The target is a Chytriomycetaceae protein containing a calcium/calmodulin-dependent protein kinase II association domain.

Target sequence: MSPQPAQKKQKTDTDTMNAEQQTVLNANKNLLEAAVSGDWATYASLVSPELTCFEAEAGCHLVKGLDFHNDNPVNPVVTFLSVDKTAALVAYCHSEISETRIWTRSSSTSNDWKNVHFQRGSGKL

Starting minibinder sequence: SIVNMTKEEADYVLRILDSNLKYLYEKYDELVNSGAPEELIRMVKDNIDLNEAIYDIVFEQYEAA

Here is the predicted structure of the unmutated complex.
């Protein structure tokens, strides 16, 4: 009588994201909402003082309005960039622009996600 | 195994990163050809290096997905 063998099956989370991925996605959503609403205290709390950014064309420009919440073709994807899950990438498109944002936290057990880099591009393709 | 994304999600992210890199390669060449300050060229090169490193990580996840 042997115990249940390890089922290498990772697909039981129906929301396509595990809870750890969701923490950094929530930080990213909070950052974008703060920028849209002009809540600069919250924005600053989520940004590393050493943030680097790159914008494809005109100057740095925040997307305003309801673009993030109103079904622009946004399919945010979150992945960890390090085995200890202290670095993460969030990538998405909305309103004809794309963004990649790199987030770090101080440890694998902390909740202090900070945006350390973003690049904005021209959207799909 | 450490698969953070479906293959379709990883493909989507790779397309965005490829778009980032194509723009940065063009900008790098433009800056070099125009004799831009070296600090600006280095900033773009650092961004290229970062996007290439991320591309490799996501590509490994794509292959494993």
């Amino acid at each position: 009588m042997s115990p249940q063998p390890a089922q290498k099956k990772q697909k039981t989370d129906t929301d396509t994201m595990n809870a750890e991925q969701q923490t950094v996605l929530n930080a990213n959503k909070n950052l974008l909402e703060a920028a849209v609403s002009g809540d600069w205290a919250t924005y600053a709390s989520l940004v590393s003082p050493e943030l680097t950014c790159f914008e494809a064309e005109a100057g740095c420009h925040l997307v305003k309005g309801l673009d993030f919440h109103n079904d622009n073709p946004v399919n945010p994807v979150v992945t960890f960039l390090s085995v200890d899950k202290t670095a993460a990438l969030v990538a998405y498109c909305h309103s004809e622009i794309s963004e990649t944002r790199i987030w770090t936290r101080s440890s694998s057990t902390s909740n202090d996600w900070k945006n350390v880099h973003f690049q904005r591009g021209s959207g799909k393709l | 195994s450490i698969v953070n994304m479906t293959k379709e999600e990883a493909d989507y992210v790779l397309r965005i990163l490829d778009s980032n890199l194509k723009y940065l390669y063009e900008k790098y060449d433009e800056l070099v050809n125009s004799g831009a300050p070296e600090e600006l060229i280095r900033m773009v090169k650092d961004n290229i290096d970062l996007n290439e490193a991320i591309y490799d990580i996501v590509f490994e996840q794509y292959e494993a997905a």

All structures and effects on binding described here are computed predictions, not measurements.

What happens on changing the binder's leucine 50 to glutamine and asparagine 51 to leucine?

Result: The variant is predicted to bind more weakly. Position 50 trades packing against target Ile102 and His117 for hydrogen bonds to Thr52 and His117. Position 51 loses its hydrogen bond to target Gln119, resting against it and His117 instead, and the binder shifts. Ile102 may need a nonpolar neighbour.

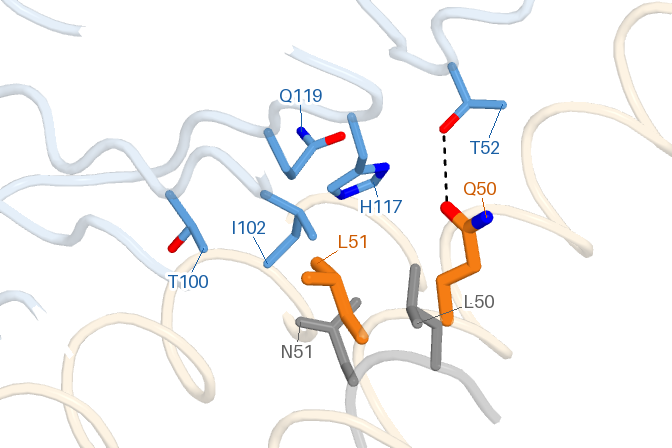
Leucine 50 to glutamine and asparagine 51 to leucine near target Ile102, His117 and Gln119, with old side chains gray, new ones orange and target residues blue. Throughout, dashed lines are the polar contacts of just the one model drawn; the text follows the consensus of the predictions, so the two can differ.

How does changing asparagine 47 to tyrosine and isoleucine 54 to tryptophan affect the binder?

Result: The modelled interface deteriorates sharply, and the binder cannot be placed reliably. In the baseline, Asn47 hydrogen-bonds to target His117, and Ile54 sits against target Leu81 and Ile102. The rings may be too bulky for these sites.

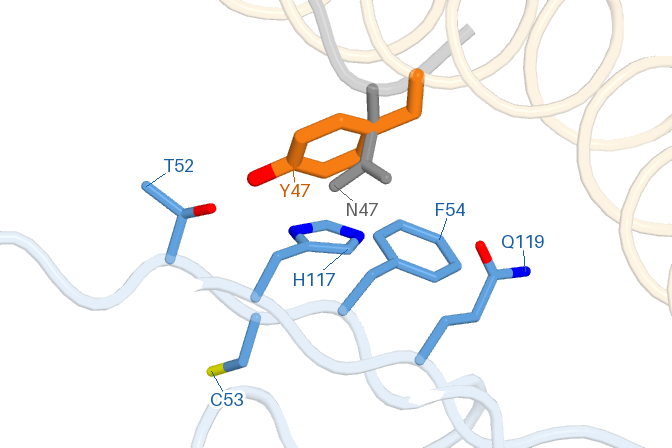
Asparagine 47 to tyrosine, beside target Phe54, His117 and Gln119.

What about tyrosine 12 to phenylalanine with asparagine 20 to threonine, both in the binder's first helix?

Result: This pair is predicted to impair binding severely, leaving no dependable bound arrangement. Phenylalanine lacks the hydroxyl that links Tyr12 to the backbone of target Cys93, while threonine may not reach target Thr100 as Asn20 does. Either loss could matter.

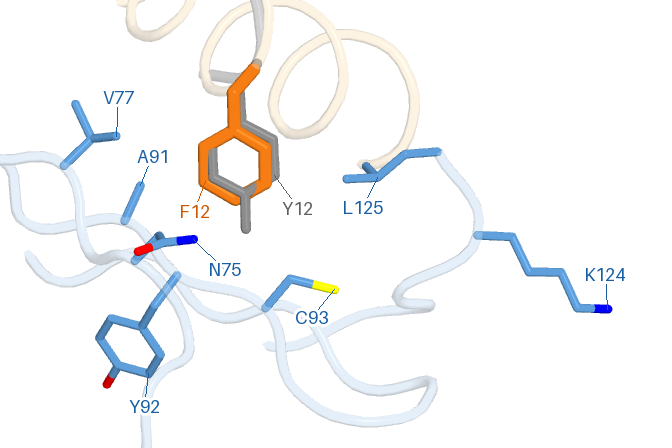
Tyrosine 12 to phenylalanine, near target Val77, Tyr92 and Cys93.

What follows from changing the binder's serine 1 to glutamine and leucine 24 to glutamine?

Result: Weaker binding is predicted. Position 1 has no lasting contact either way. Gln24 keeps leucine's packing against target Phe54 and Gln119 and hydrogen-bonds to the latter, but binder Asn20 and Asn51 lose their bonds to target Thr100 and Gln119. The new amide may compete with existing polar pairings.

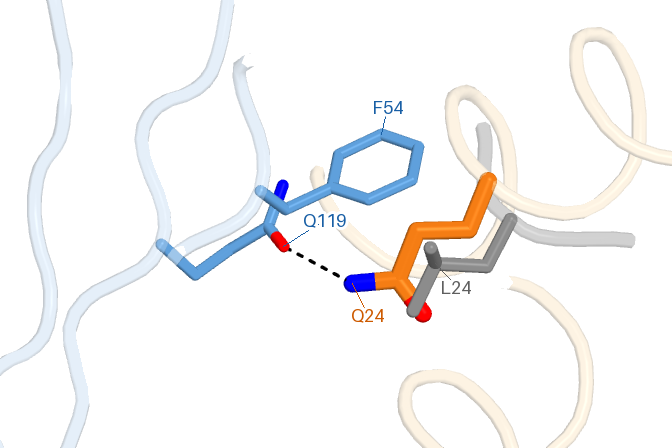
Leucine 24 to glutamine, with target Phe54 and Gln119.

How does the binder respond to changing tyrosine 12 to isoleucine and isoleucine 57 to lysine?

Result: It is predicted to bind far more weakly, and its position becomes uncertain. The variant removes the ring lying against target Val77 and Cys93 and puts a charge where Ile57 meets target Leu81, plausibly disturbing both nonpolar contacts.

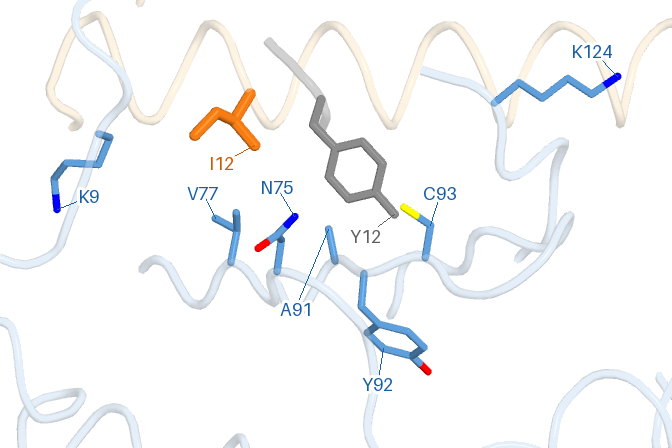
Tyrosine 12 to isoleucine, near target Val77, Ala91 and Cys93.

What is the effect of serine 1 to alanine with arginine 15 to threonine in the binder?

Result: The modelled interface deteriorates. Position 1 stays unengaged, and Thr15 touches target Leu125 as arginine does. Despite new backbone hydrogen bonds elsewhere, binder Asn51 loses its bond to target Gln119, and binder Ile54 leaves target Leu81. The cost may be indirect.

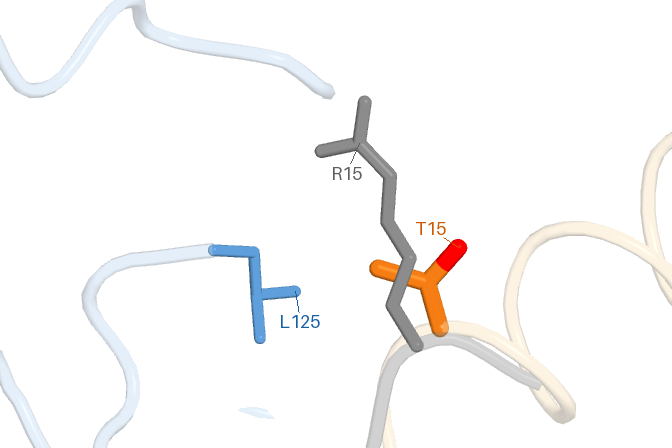
Arginine 15 to threonine, beside target Leu125.

What comes of changing the binder's serine 19 to alanine and asparagine 20 to glutamine?

Result: Predicted binding is essentially unchanged, so the starting design remains the baseline. Position 19 only grazes the target in either form. The longer Gln20 keeps the bond to target Thr100 and adds bonds to Ser98 and the Gln119 backbone. Binder Asn51 loses its bond to target Gln119, perhaps offsetting the gain.

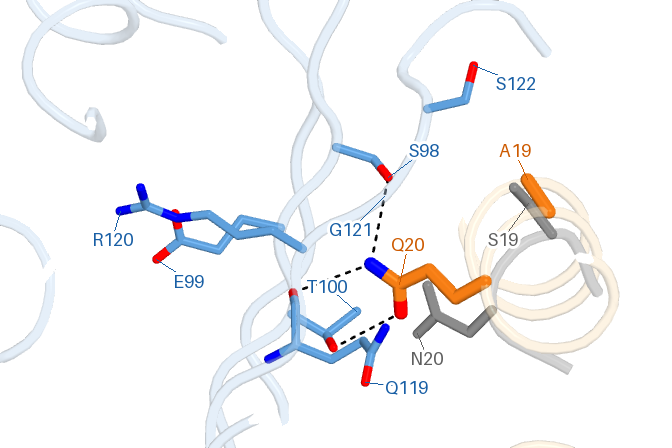
Asparagine 20 to glutamine and serine 19 to alanine, near target Ser98, Thr100, Gln119 and Ser122.

How does a binder with serine 1 to tyrosine and tyrosine 12 to histidine fare?

Result: Much weaker binding is expected, with no trustworthy model of the complex. Since Ser1 has no stable contact, the likelier cause is the smaller, more polar His12, which may cover target Val77 and Cys93 poorly.

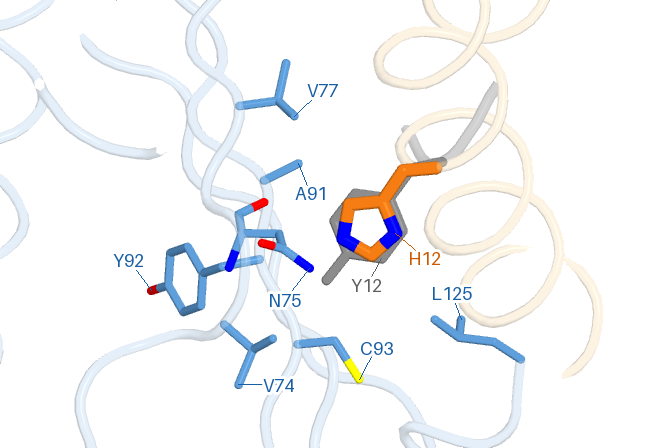
Tyrosine 12 to histidine, near target Val77, Cys93 and Leu125.

What happens with methionine 5 to asparagine in the binder's opening loop and asparagine 51 to tryptophan in its second helix?

Result: The variant is predicted to bind more tightly and becomes the baseline. Asn5 gives up methionine's contact with target Val77 but hydrogen-bonds to Thr79 and the Val78 backbone. Trp51 keeps a bond to target Gln119 while spreading across Leu89, Thr100, Ile102 and His117. Its broad ring, which carries a hydrogen-bond donor, seems suited to these partly polar strands, although either replacement could supply the gain.

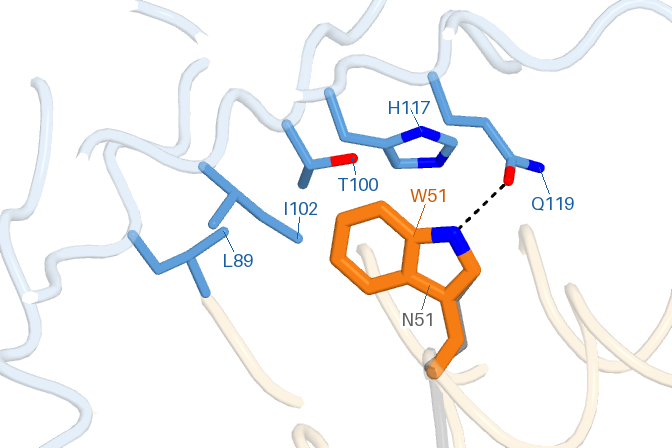
Asparagine 51 to tryptophan, among target Leu89, Thr100, Ile102, His117 and Gln119.

What does changing asparagine 5 to threonine and leucine 17 to tyrosine do to this binder?

Result: The modelled interface deteriorates greatly, and no reliable placement emerges. Threonine may not reproduce the bonds from Asn5 to target Val78 and Thr79. Alternatively, tyrosine may crowd the space where Leu17 just brushes target Thr100.

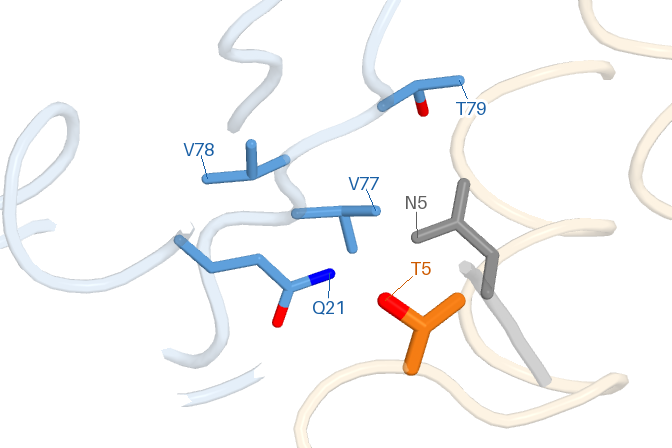
Asparagine 5 to threonine, with the variant overlaid on the earlier design's pose, near target Val77, Val78 and Thr79.

What about the binder's asparagine 20 to glutamine, paired with leucine 50 to phenylalanine?

Result: Together they are predicted to improve binding, and both are carried forward. In the baseline, Asn20 merely rests against target Gln119; Gln20 hydrogen-bonds to target Ser98, Thr100 and the Gln119 backbone and also contacts Arg120. Phe50 offers target Ile102 and His117 a broader surface than leucine. Since Gln20 brings no net gain in its earlier pairing, the benefit may depend on Phe50 or the changed surroundings.

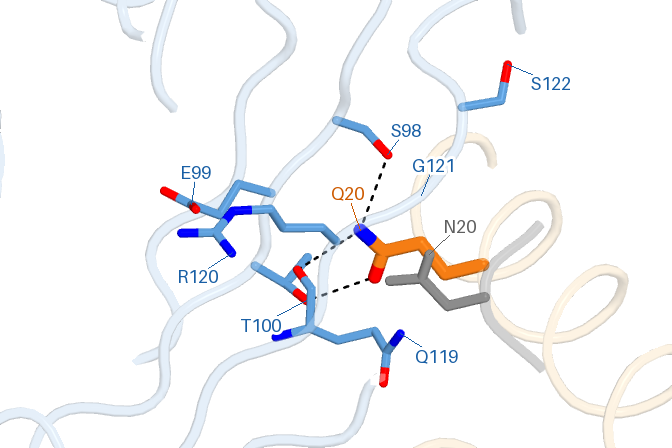
Asparagine 20 to glutamine, with target Ser98, Thr100, Gln119 and Arg120.

How do phenylalanine 50 to tyrosine and isoleucine 57 to alanine affect the binder?

Result: The modelled interface improves, making this variant the baseline. Tyr50 stays against target Ile102 and His117, while Ala57 lets go of target Leu81. In the binder's first helix, Val13 moves from target Ala91 to Leu89, Leu17 meets target Thr100, and Tyr23 bonds to the backbone of target Leu62. The replaced residues' own contacts do not explain the gain, which may reflect these adjustments.

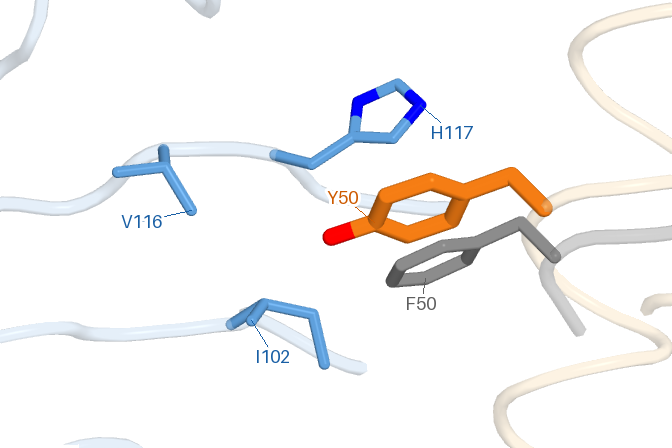
Phenylalanine 50 to tyrosine, beside target Ile102, Val116 and His117.

What follows from valine 3 to lysine with tyrosine 12 to phenylalanine in the binder?

Result: The variant is predicted to bind much more weakly. Lys3 loses valine's faint contact with target Thr79 and Phe80. Phe12 keeps tyrosine's packing against target Val77 and Leu125 and adds Tyr92 and Cys93, but binder Ser19 loses its bond to the backbone of target Ser122. These modest differences do not clearly explain so large a decline.

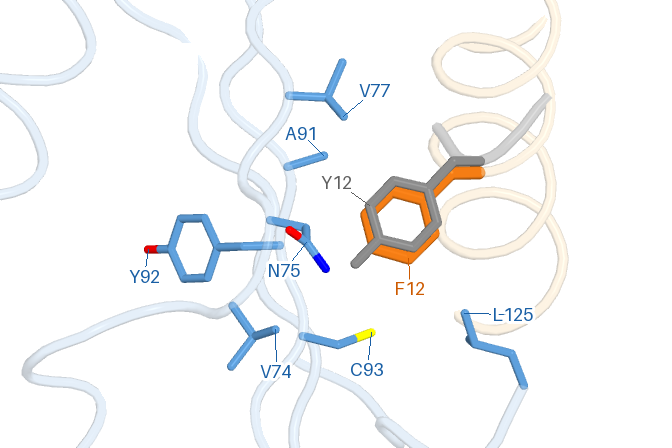
Tyrosine 12 to phenylalanine, among target Val77, Tyr92, Cys93 and Leu125.

What happens on changing the binder's glutamine 20 to leucine and valine 58 to alanine?

Result: These replacements are predicted to impair binding greatly. Leucine cannot make glutamine's hydrogen bonds to target Ser98, Thr100 and Gln119, and it meets target His117 as the binder adopts a different arrangement. Ala58 loses valine's light contact with target Thr79, Leu81 and Leu89. The bonds from Gln20 may help position the binder.

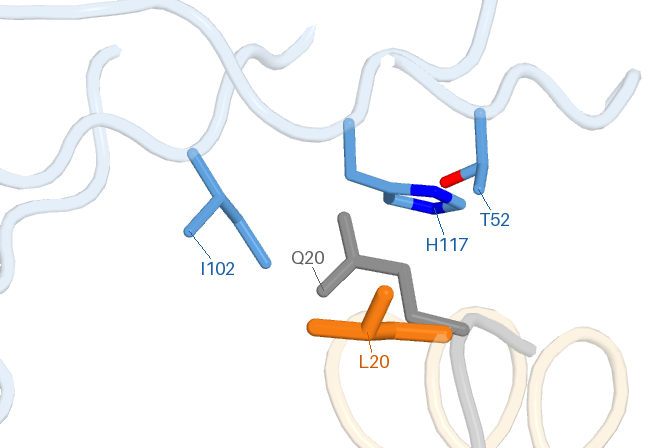
Glutamine 20 to leucine, with the old binder overlaid on the new pose, near target Thr52, Ile102 and His117.

How does the binder fare with glutamate 9 to tyrosine and serine 19 to alanine?

Result: Far weaker binding is predicted, and the bound arrangement is uncertain. A ring may fit poorly where Glu9 lies against target Val77. Alanine also removes the hydroxyl linking Ser19 to the backbone of target Ser122, a bond absent from the starting design.

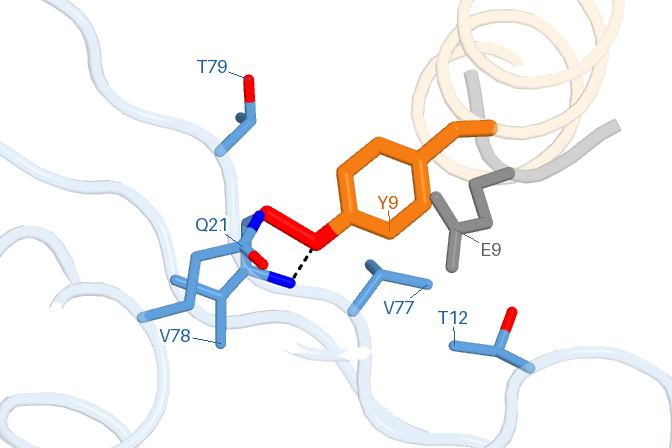
Glutamate 9 to tyrosine, near target Val77, Val78 and Thr79.

What is the effect of changing the binder's glutamine 20 to asparagine and asparagine 47 to tyrosine?

Result: The modelled interface deteriorates severely. Asn20 still bonds to target Ser98, Thr100 and Gln119. Tyr47, however, lies against target Cys53 and Phe54, giving up asparagine's contact with Leu62 and its hydrogen bonds to His117 and Gln119. Both variants containing Tyr47 fare badly, which implicates it without isolating it.

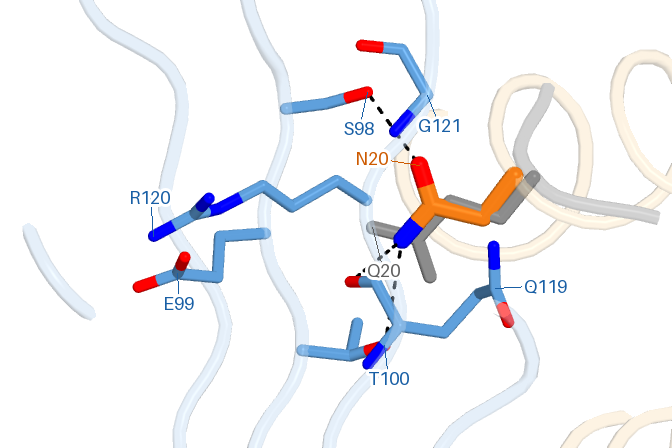
Glutamine 20 to asparagine, with target Ser98, Thr100, Gln119 and Gly121.

The best design overall combines methionine 5 to asparagine, asparagine 20 to glutamine, leucine 50 to tyrosine, asparagine 51 to tryptophan and isoleucine 57 to alanine. It is predicted to bind far more tightly than the starting design.

Final sequence: SIVNNTKEEADYVLRILDSQLKYLYEKYDELVNSGAPEELIRMVKDNIDYWEAIYDAVFEQYEAA

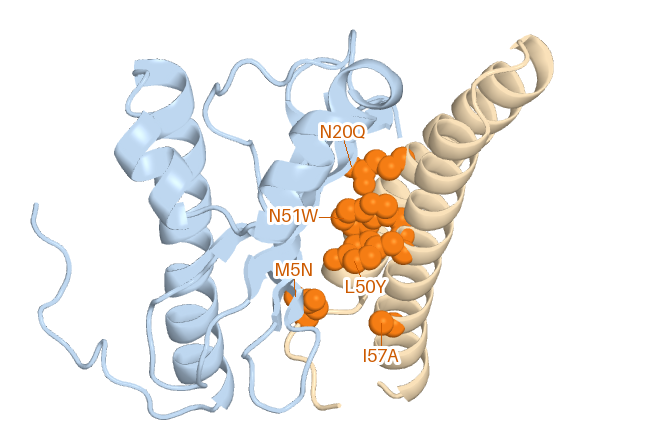
The final complex, with the target pale blue, the binder pale orange and side chains that differ from the start as orange spheres.

The predictions favor a binder that covers the target's strands with aromatic rings and well-placed amides, though paired replacements leave individual contributions uncertain. On the binder's second helix, that means Tyr50 and Trp51 over target Ile102 and His117, with a compact Asn47 bonding to target His117 and Gln119. Position 57 can be small. On the first helix, Gln20 reaches target Ser98, Thr100 and Gln119, Ser19 bonds to target Ser122, and Tyr12 covers target Val77 and Leu125. In the opening loop, Asn5 pairs with target Val78 and Thr79.

The predictions disfavor variants that replace binder Tyr12, put leucine or threonine at position 20, or introduce glutamine at the nonpolar positions 24 and 50. Added bulk also needs the appropriate site: rings at 50 and 51 accompany predicted gains, whereas those tried at 9, 17, 47 and 54 all accompany large predicted losses.